# Minibinder mutants against a Halomonas GNAT family acetyltransferase

The target is a GNAT family acetyltransferase from Halomonas.

Target sequence: MAVHLGRAEPHHLSTVLELVRAFHAEEAVALAEERRITAVNALLANDHYGHIFLIYAGEDPIGYLAVCFGFSIEFAGRDAFIDELYVIPKARGLGAGREALVRLAETMRDSGIVALHLEVEKSNDRARGLYHGLGFTPRDHYGLMSMSLL

Starting binder sequence: MTEEQKKNLKKALKTYIGAVEAYATMKEYLSKMLANNTDGFTQEDFDEQLRPYFQALDKATKALIAAIKAV

Here is the predicted structure of the unmutated complex.
Amino acid sequence: MAVHLGRAEPHHLSTVLELVRAFHAEEAVALAEERRITAVNALLANDHYGHIFLIYAGEDPIGYLAVCFGFSIEFAGRDAFIDELYVIPKARGLGAGREALVRLAETMRDSGIVALHLEVEKSNDRARGLYHGLGFTPRDHYGLMSMSLL
Amino acid sequence: MTEEQKKNLKKALKTYIGAVEAYATMKEYLSKMLANNTDGFTQEDFDEQLRPYFQALDKATKALIAAIKAV
Repeated sequence: MAVHLGRAEPHHLSTVLELVRAFHAEEAVALAEERRITAVNALLANDHYGHIFLIYAGEDPIGYLAVCFGFSIEFAGRDAFIDELYVIPKARGLGAGREALVRLAETMRDSGIVALHLEVEKSNDRARGLYHGLGFTPRDHYGLMSMSLL
Repeated sequence: MTEEQKKNLKKALKTYIGAVEAYATMKEYLSKMLANNTDGFTQEDFDEQLRPYFQALDKATKALIAAIKAV
């Protein structure tokens, strides 16, 4: 399925929020609506934090990618973490997610980003196979650990 | 009206509608945060966070007017 990415701007807020709400509901993410809006606004209004990309089939938004920027000494450059990837149910199974990641990699490379990162559940063989086929290499010696600083 | 004029007007209108919706949505949520004193949210925070949405609406309004005048 052919898709293209459009970088979301403040005027896309309603479209972006509709998709983010749908993803969080599907994934059972316990996040209050006002906190969701605050986080989405932070990405829309602050280019140095990251970008939200709308995934389009023609003129229709069918999903989004949320990307957060960093800098890696190990990769010797600016890198990006794919925080969220969502495709609406009606557009799944048609390769839209794969094509969106291909377009994202092109966009990030053209912007001077030297590495893309993502998390995937170790048990999700289908997604891991897909990501490996796109050029992602597993880093199985590492695990993510998080501490809340709220 | 030319096909190019139709496309430009349609794009400007869609952007304007989105900017109106975004401004209204953001203003509503920021007003709730201010009224509830959520996490020490101040009027300065309200103004700062609303500003990009006001600017987007202003820009979209001017672009729509220009697209109408170009017809």

All structures and binding changes described here are computed predictions, not measurements.

## The target-facing side of binder helix 1

The predicted binding change for Y29H, in helix 1 of the binder, is a large decrease from the starting design. Y29 lies against target E33, E34 and I37, whereas the histidine mutant cannot be placed reliably on the target. In this sequence, the interface may depend on the broad surface of the tyrosine ring.

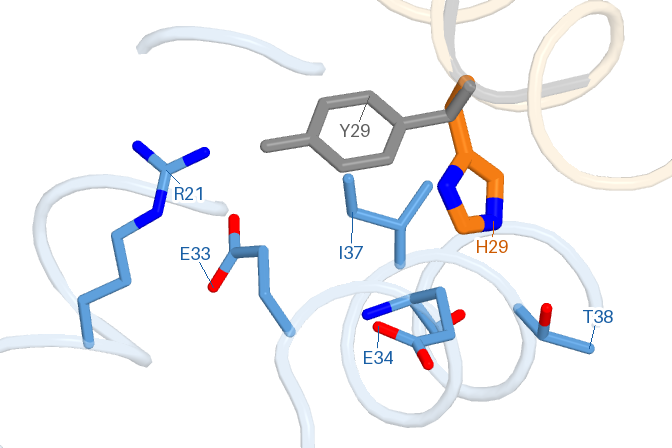
Y29H overlaid on the earlier design's pose, with the old side chain gray, the new one orange, and target R21, E33, E34, I37 and T38 blue. Only one of the repeated predictions is pictured each time, with dashes for its possible hydrogen bonds; some don't hold up in repeat predictions, and the text doesn't count them.

In the E21S mutant, also in helix 1, the interaction with the target is predicted to be preserved. Binder E21 only grazes target S14, and the shorter serine forms a hydrogen bond to it. Such a bond may gain little over the bonds both serines could make with water. E21 stays.

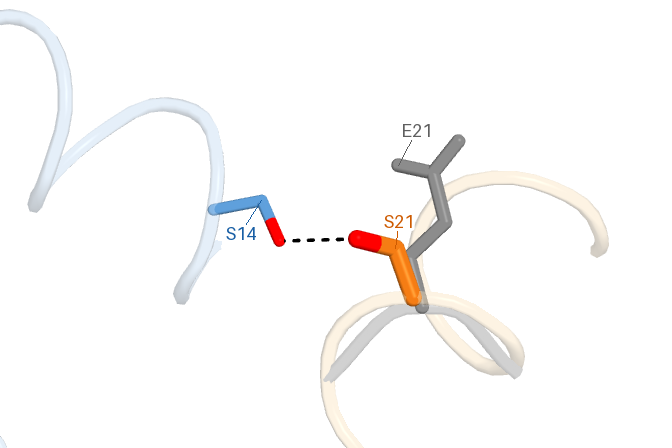
E21S beside target S14.

A22Q yields a binder expected to grip the target far less firmly than the best design so far. The methyl group of binder A22 sits against target H11 and L13, and with glutamine no dependable binding arrangement emerges. Helix 1 probably passes too close to the target here to admit a longer side chain.

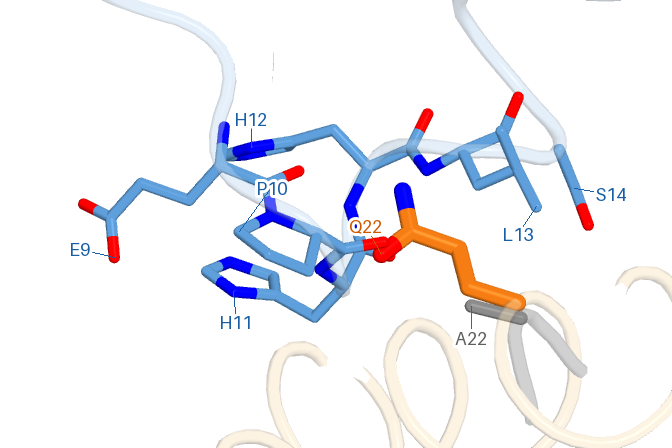
A22Q overlaid on the earlier design's pose, with target E9 through S14.

For E21F, the computed change in binding is a decrease. The glutamate makes only marginal contact with target S14, and the phenylalanine mutant's placement is too uncertain for contacts to explain the loss. A bulky hydrophobic ring may be a poor neighbour for this small polar target residue.

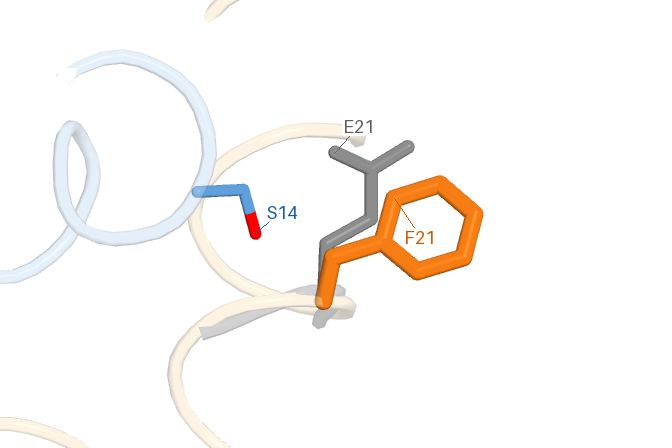
E21F with target S14.

In the A22G mutant, the modelled interaction is strengthened. Alanine's packing against target H11 and L13 gives way to light contact with P10, L13 and S14. Glycine usually costs helix stability, but removing the methyl group may let helix 1 settle more comfortably against the target. A22G is carried forward.

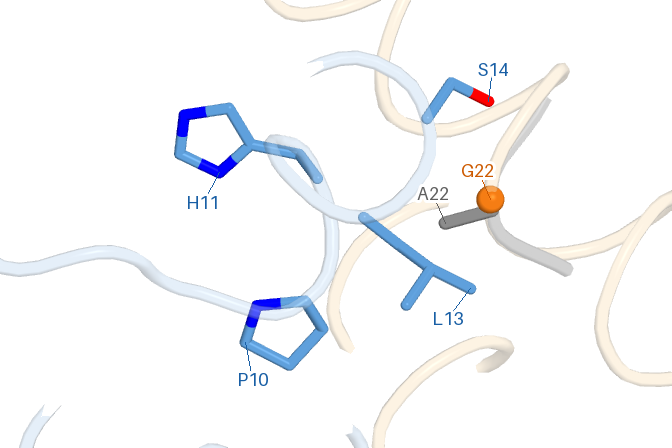
A22G among target P10, H11, L13 and S14.

## Around target P10 and H11

T15S, earlier in binder helix 1, gives a mutant predicted to hold the target less firmly than the best design so far, which now carries G22. Binder T15 rests against target H11, while serine hardly reaches it. Serine keeps the hydroxyl but lacks the methyl group, so the loss probably reflects reduced packing on the histidine ring.

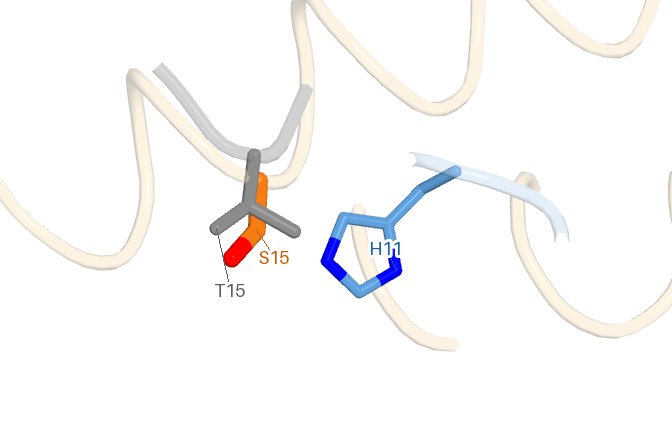
Binder T15S next to target H11.

The predicted binding change for P52I, in binder helix 2, is essentially none. Proline skims target P10, and isoleucine skims both P10 and A45. Neither packs closely, which may be why a larger hydrophobic side chain earns nothing here. P52 is retained.

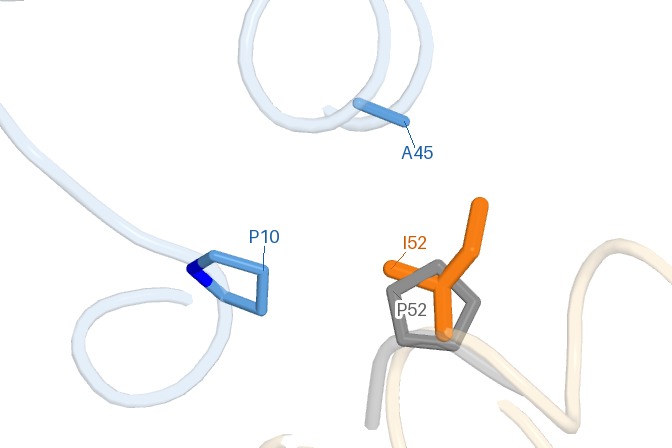
P52I with target P10 and A45.

In the G22I mutant, back in helix 1, the computed interaction is greatly weakened. Binder G22 lies just within reach of target P10, L13 and S14, but the isoleucine mutant has no well-defined position on the target. As with glutamine, the likely cause is crowding, here from a side chain that branches right beside the backbone.

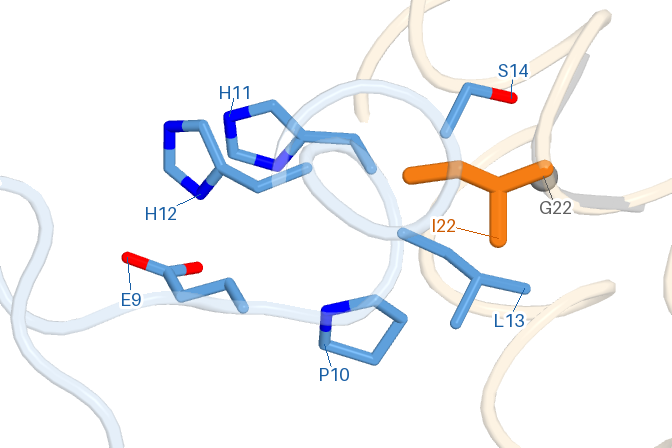
G22I overlaid on the earlier design's pose, with target E9 through S14.

## Target L13 and its neighbours

T25I, in helix 1, yields a binder predicted to grip the target far more firmly than the best design so far. Binder T25 packs only against target L13, whereas isoleucine extends across L13, S14 and L17. It keeps threonine's branched shape and replaces the hydroxyl with an ethyl group, which plausibly suits the hydrophobic surface of these leucines. T25I is carried forward alongside A22G.

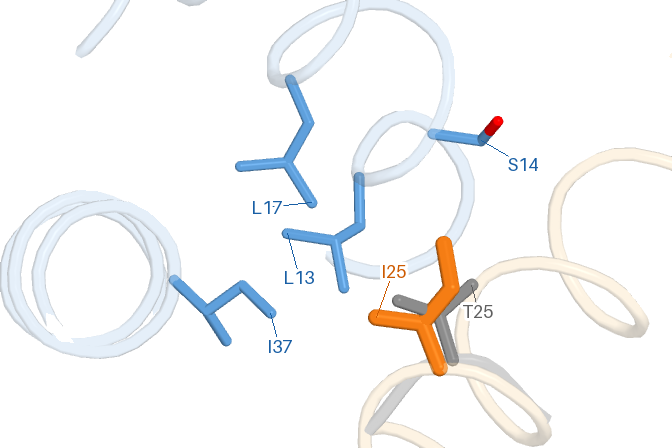
T25I with target L13, S14, L17 and I37.

For Y53H, in binder helix 2, the expected change in binding is a decrease. Y53 lies against target P10, L13 and N41 and hydrogen bonds to N41. Histidine keeps that bond and the contacts with P10 and L13, but no longer packs against N41. The smaller ring seems to fill this site less well, and new packing between binder P52 and target A45 does not make up the difference.

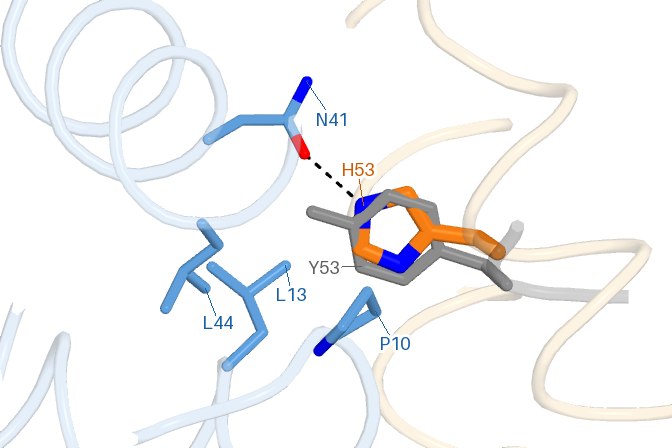
Y53H among target P10, L13, N41 and L44.

In the G18S mutant, the interaction is predicted to be much weaker. Binder G18, one turn before G22 in helix 1, brushes target H11. Serine brushes target H11 and T15, and binder A56 comes to rest against H11. These contacts do not explain so large a loss, though even a small side chain here might disturb how the helix sits.

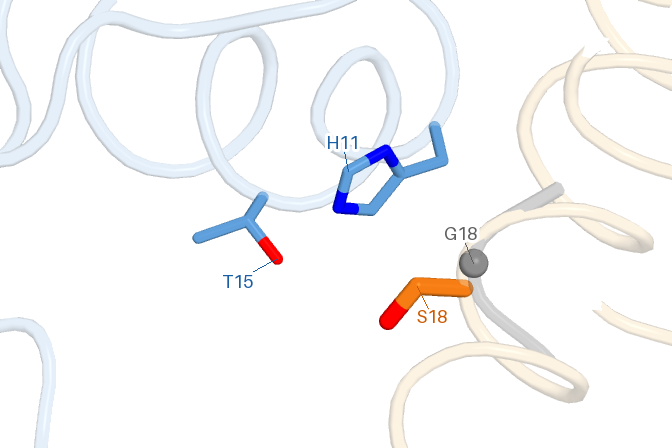
G18S near target H11 and T15.

I25L produces a binder modelled to hold the target less firmly than the best design so far. Leucine keeps target L13 and L17 but trades S14 for I37. Elsewhere, binder E21 loses its packing against target S14, and binder Y29 gains a hydrogen bond to the backbone of target E34. Since leucine and isoleucine are isomers, shape appears to matter as well as hydrophobicity, with isoleucine better covering the S14 side of the patch.

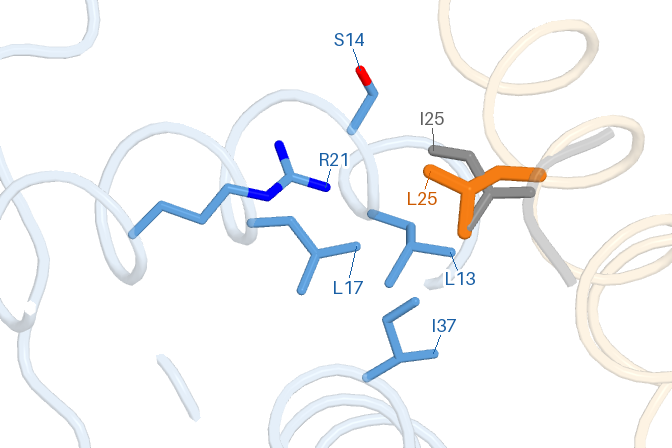
I25L with target L13, S14, L17, R21 and I37.

## Binder helix 1 from position 21 to 29

The computed binding change for Y29H, now made in the design carrying A22G and T25I, is an increase. Here binder Y29 lies against target E34 and I37 and hydrogen bonds to T38. Histidine does the same, so the contacts do not account for the gain.

The same mutation is strongly disfavored in the starting design. One reading is that G22 and I25 seat the helix well enough for a smaller polar ring to serve, although no mutant separates their roles in this reversal. Y29H is carried forward.

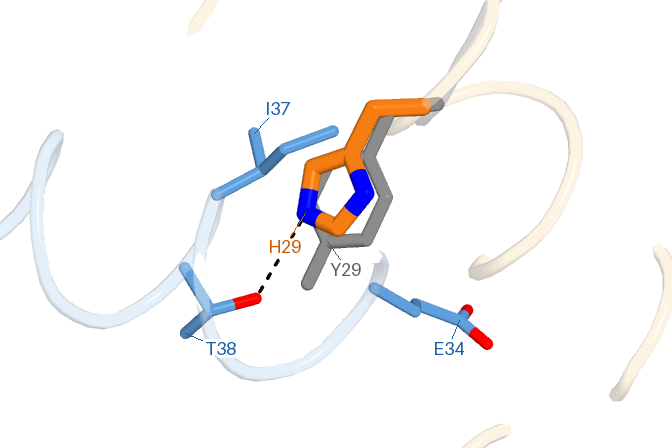
Y29H with target E34, I37 and T38.

In the M26Q mutant, the predicted interaction is sharply weakened. Binder M26 spans target L13 and N41, while glutamine hydrogen bonds to N41 and packs against neither. The side chains are similar in length, which suggests that a polar amide cannot replace methionine's nonpolar surface, even when it finds a bonding partner.

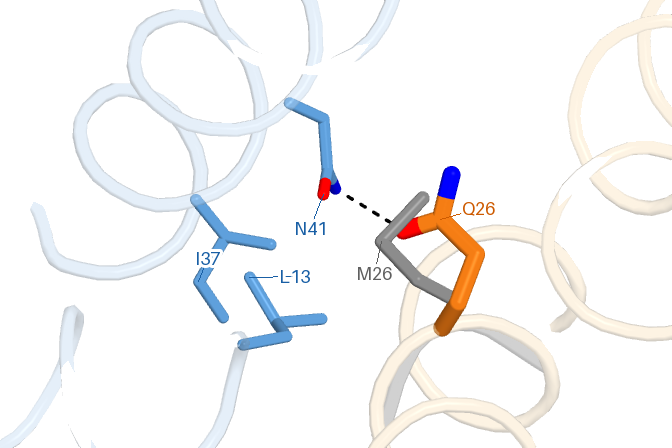
M26Q with target L13, I37 and N41.

E21K yields a binder expected to grip the target about as firmly as the best design so far. In that design, binder E21 both rests against target S14 and hydrogen bonds to it, and lysine keeps only the packing. Neither the bond nor the sign of the charge seems to matter much here. E21 is kept.

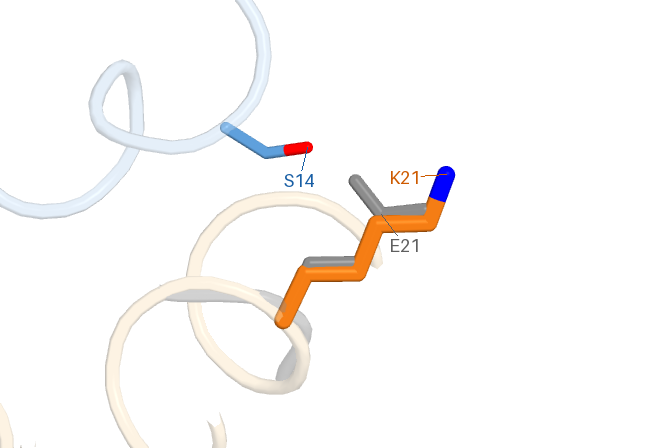
E21K beside target S14.

For G22E, the modelled change in binding is a large decrease. Binder G22 makes faint contact with target P10 and L13, and the glutamate mutant cannot be positioned with any certainty. Charged, neutral polar and hydrophobic side chains all fare badly here, which points to size as the common problem.

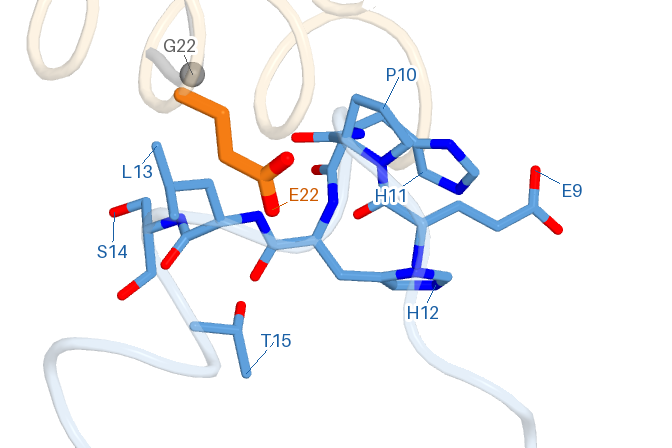
G22E overlaid on the earlier design's pose, with target E9 through T15.

In the M26L mutant, the computed interaction is preserved. Leucine keeps methionine's packing against target N41 but loses L13, while binder Q49 gains a hydrogen bond to N41. That bond may offset the lost contact, or nonpolar character may matter more at position 26 than exact reach, which would also fit the glutamine result. M26 stays.

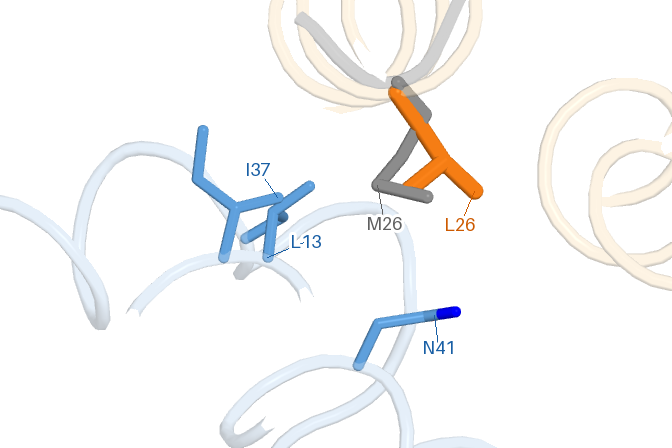
M26L with target L13, I37 and N41.

## The interface as a whole

The best design overall carries A22G, T25I and Y29H. It is predicted to bind far better than the starting design, and its interface is modelled with confidence.

Final binder sequence: MTEEQKKNLKKALKTYIGAVEGYAIMKEHLSKMLANNTDGFTQEDFDEQLRPYFQALDKATKALIAAIKAV

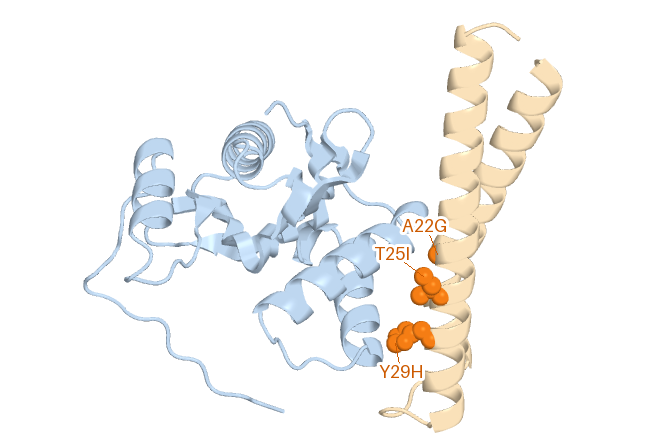
The final complex, with the target pale blue, the binder pale orange, and the side chains that differ from the start as orange spheres.

The predictions favor a binder that covers target L13 and its surroundings with well-fitted, largely nonpolar side chains. At binder position 25 they prefer isoleucine, lying across target L13, S14 and L17, to threonine or leucine. Position 26 takes methionine or leucine against target N41, and glutamine is best avoided. At position 53, tyrosine is favored over histidine, packing against target P10, L13 and N41 while hydrogen bonding to N41.

Near target P10 and H11, the predictions favor glycine at binder positions 18 and 22, where every side chain tried does worse. Binder position 15 does better with threonine than serine against target H11. Farther along helix 1, position 29 suits a ring that lies against target E34 and I37 and hydrogen bonds to T38, with histidine preferred to tyrosine only in the design that already has G22 and I25.

The predictions leave more freedom at binder position 21, which accepts glutamate, serine or lysine but disfavors phenylalanine, and at position 52, which accepts proline or isoleucine. Binder K14 hydrogen bonds to the backbone of target E59 in the final model, but no mutant tests its contribution. Above all, the predictions argue against adding bulk at the two glycines or giving up nonpolar packing for a hydrogen bond.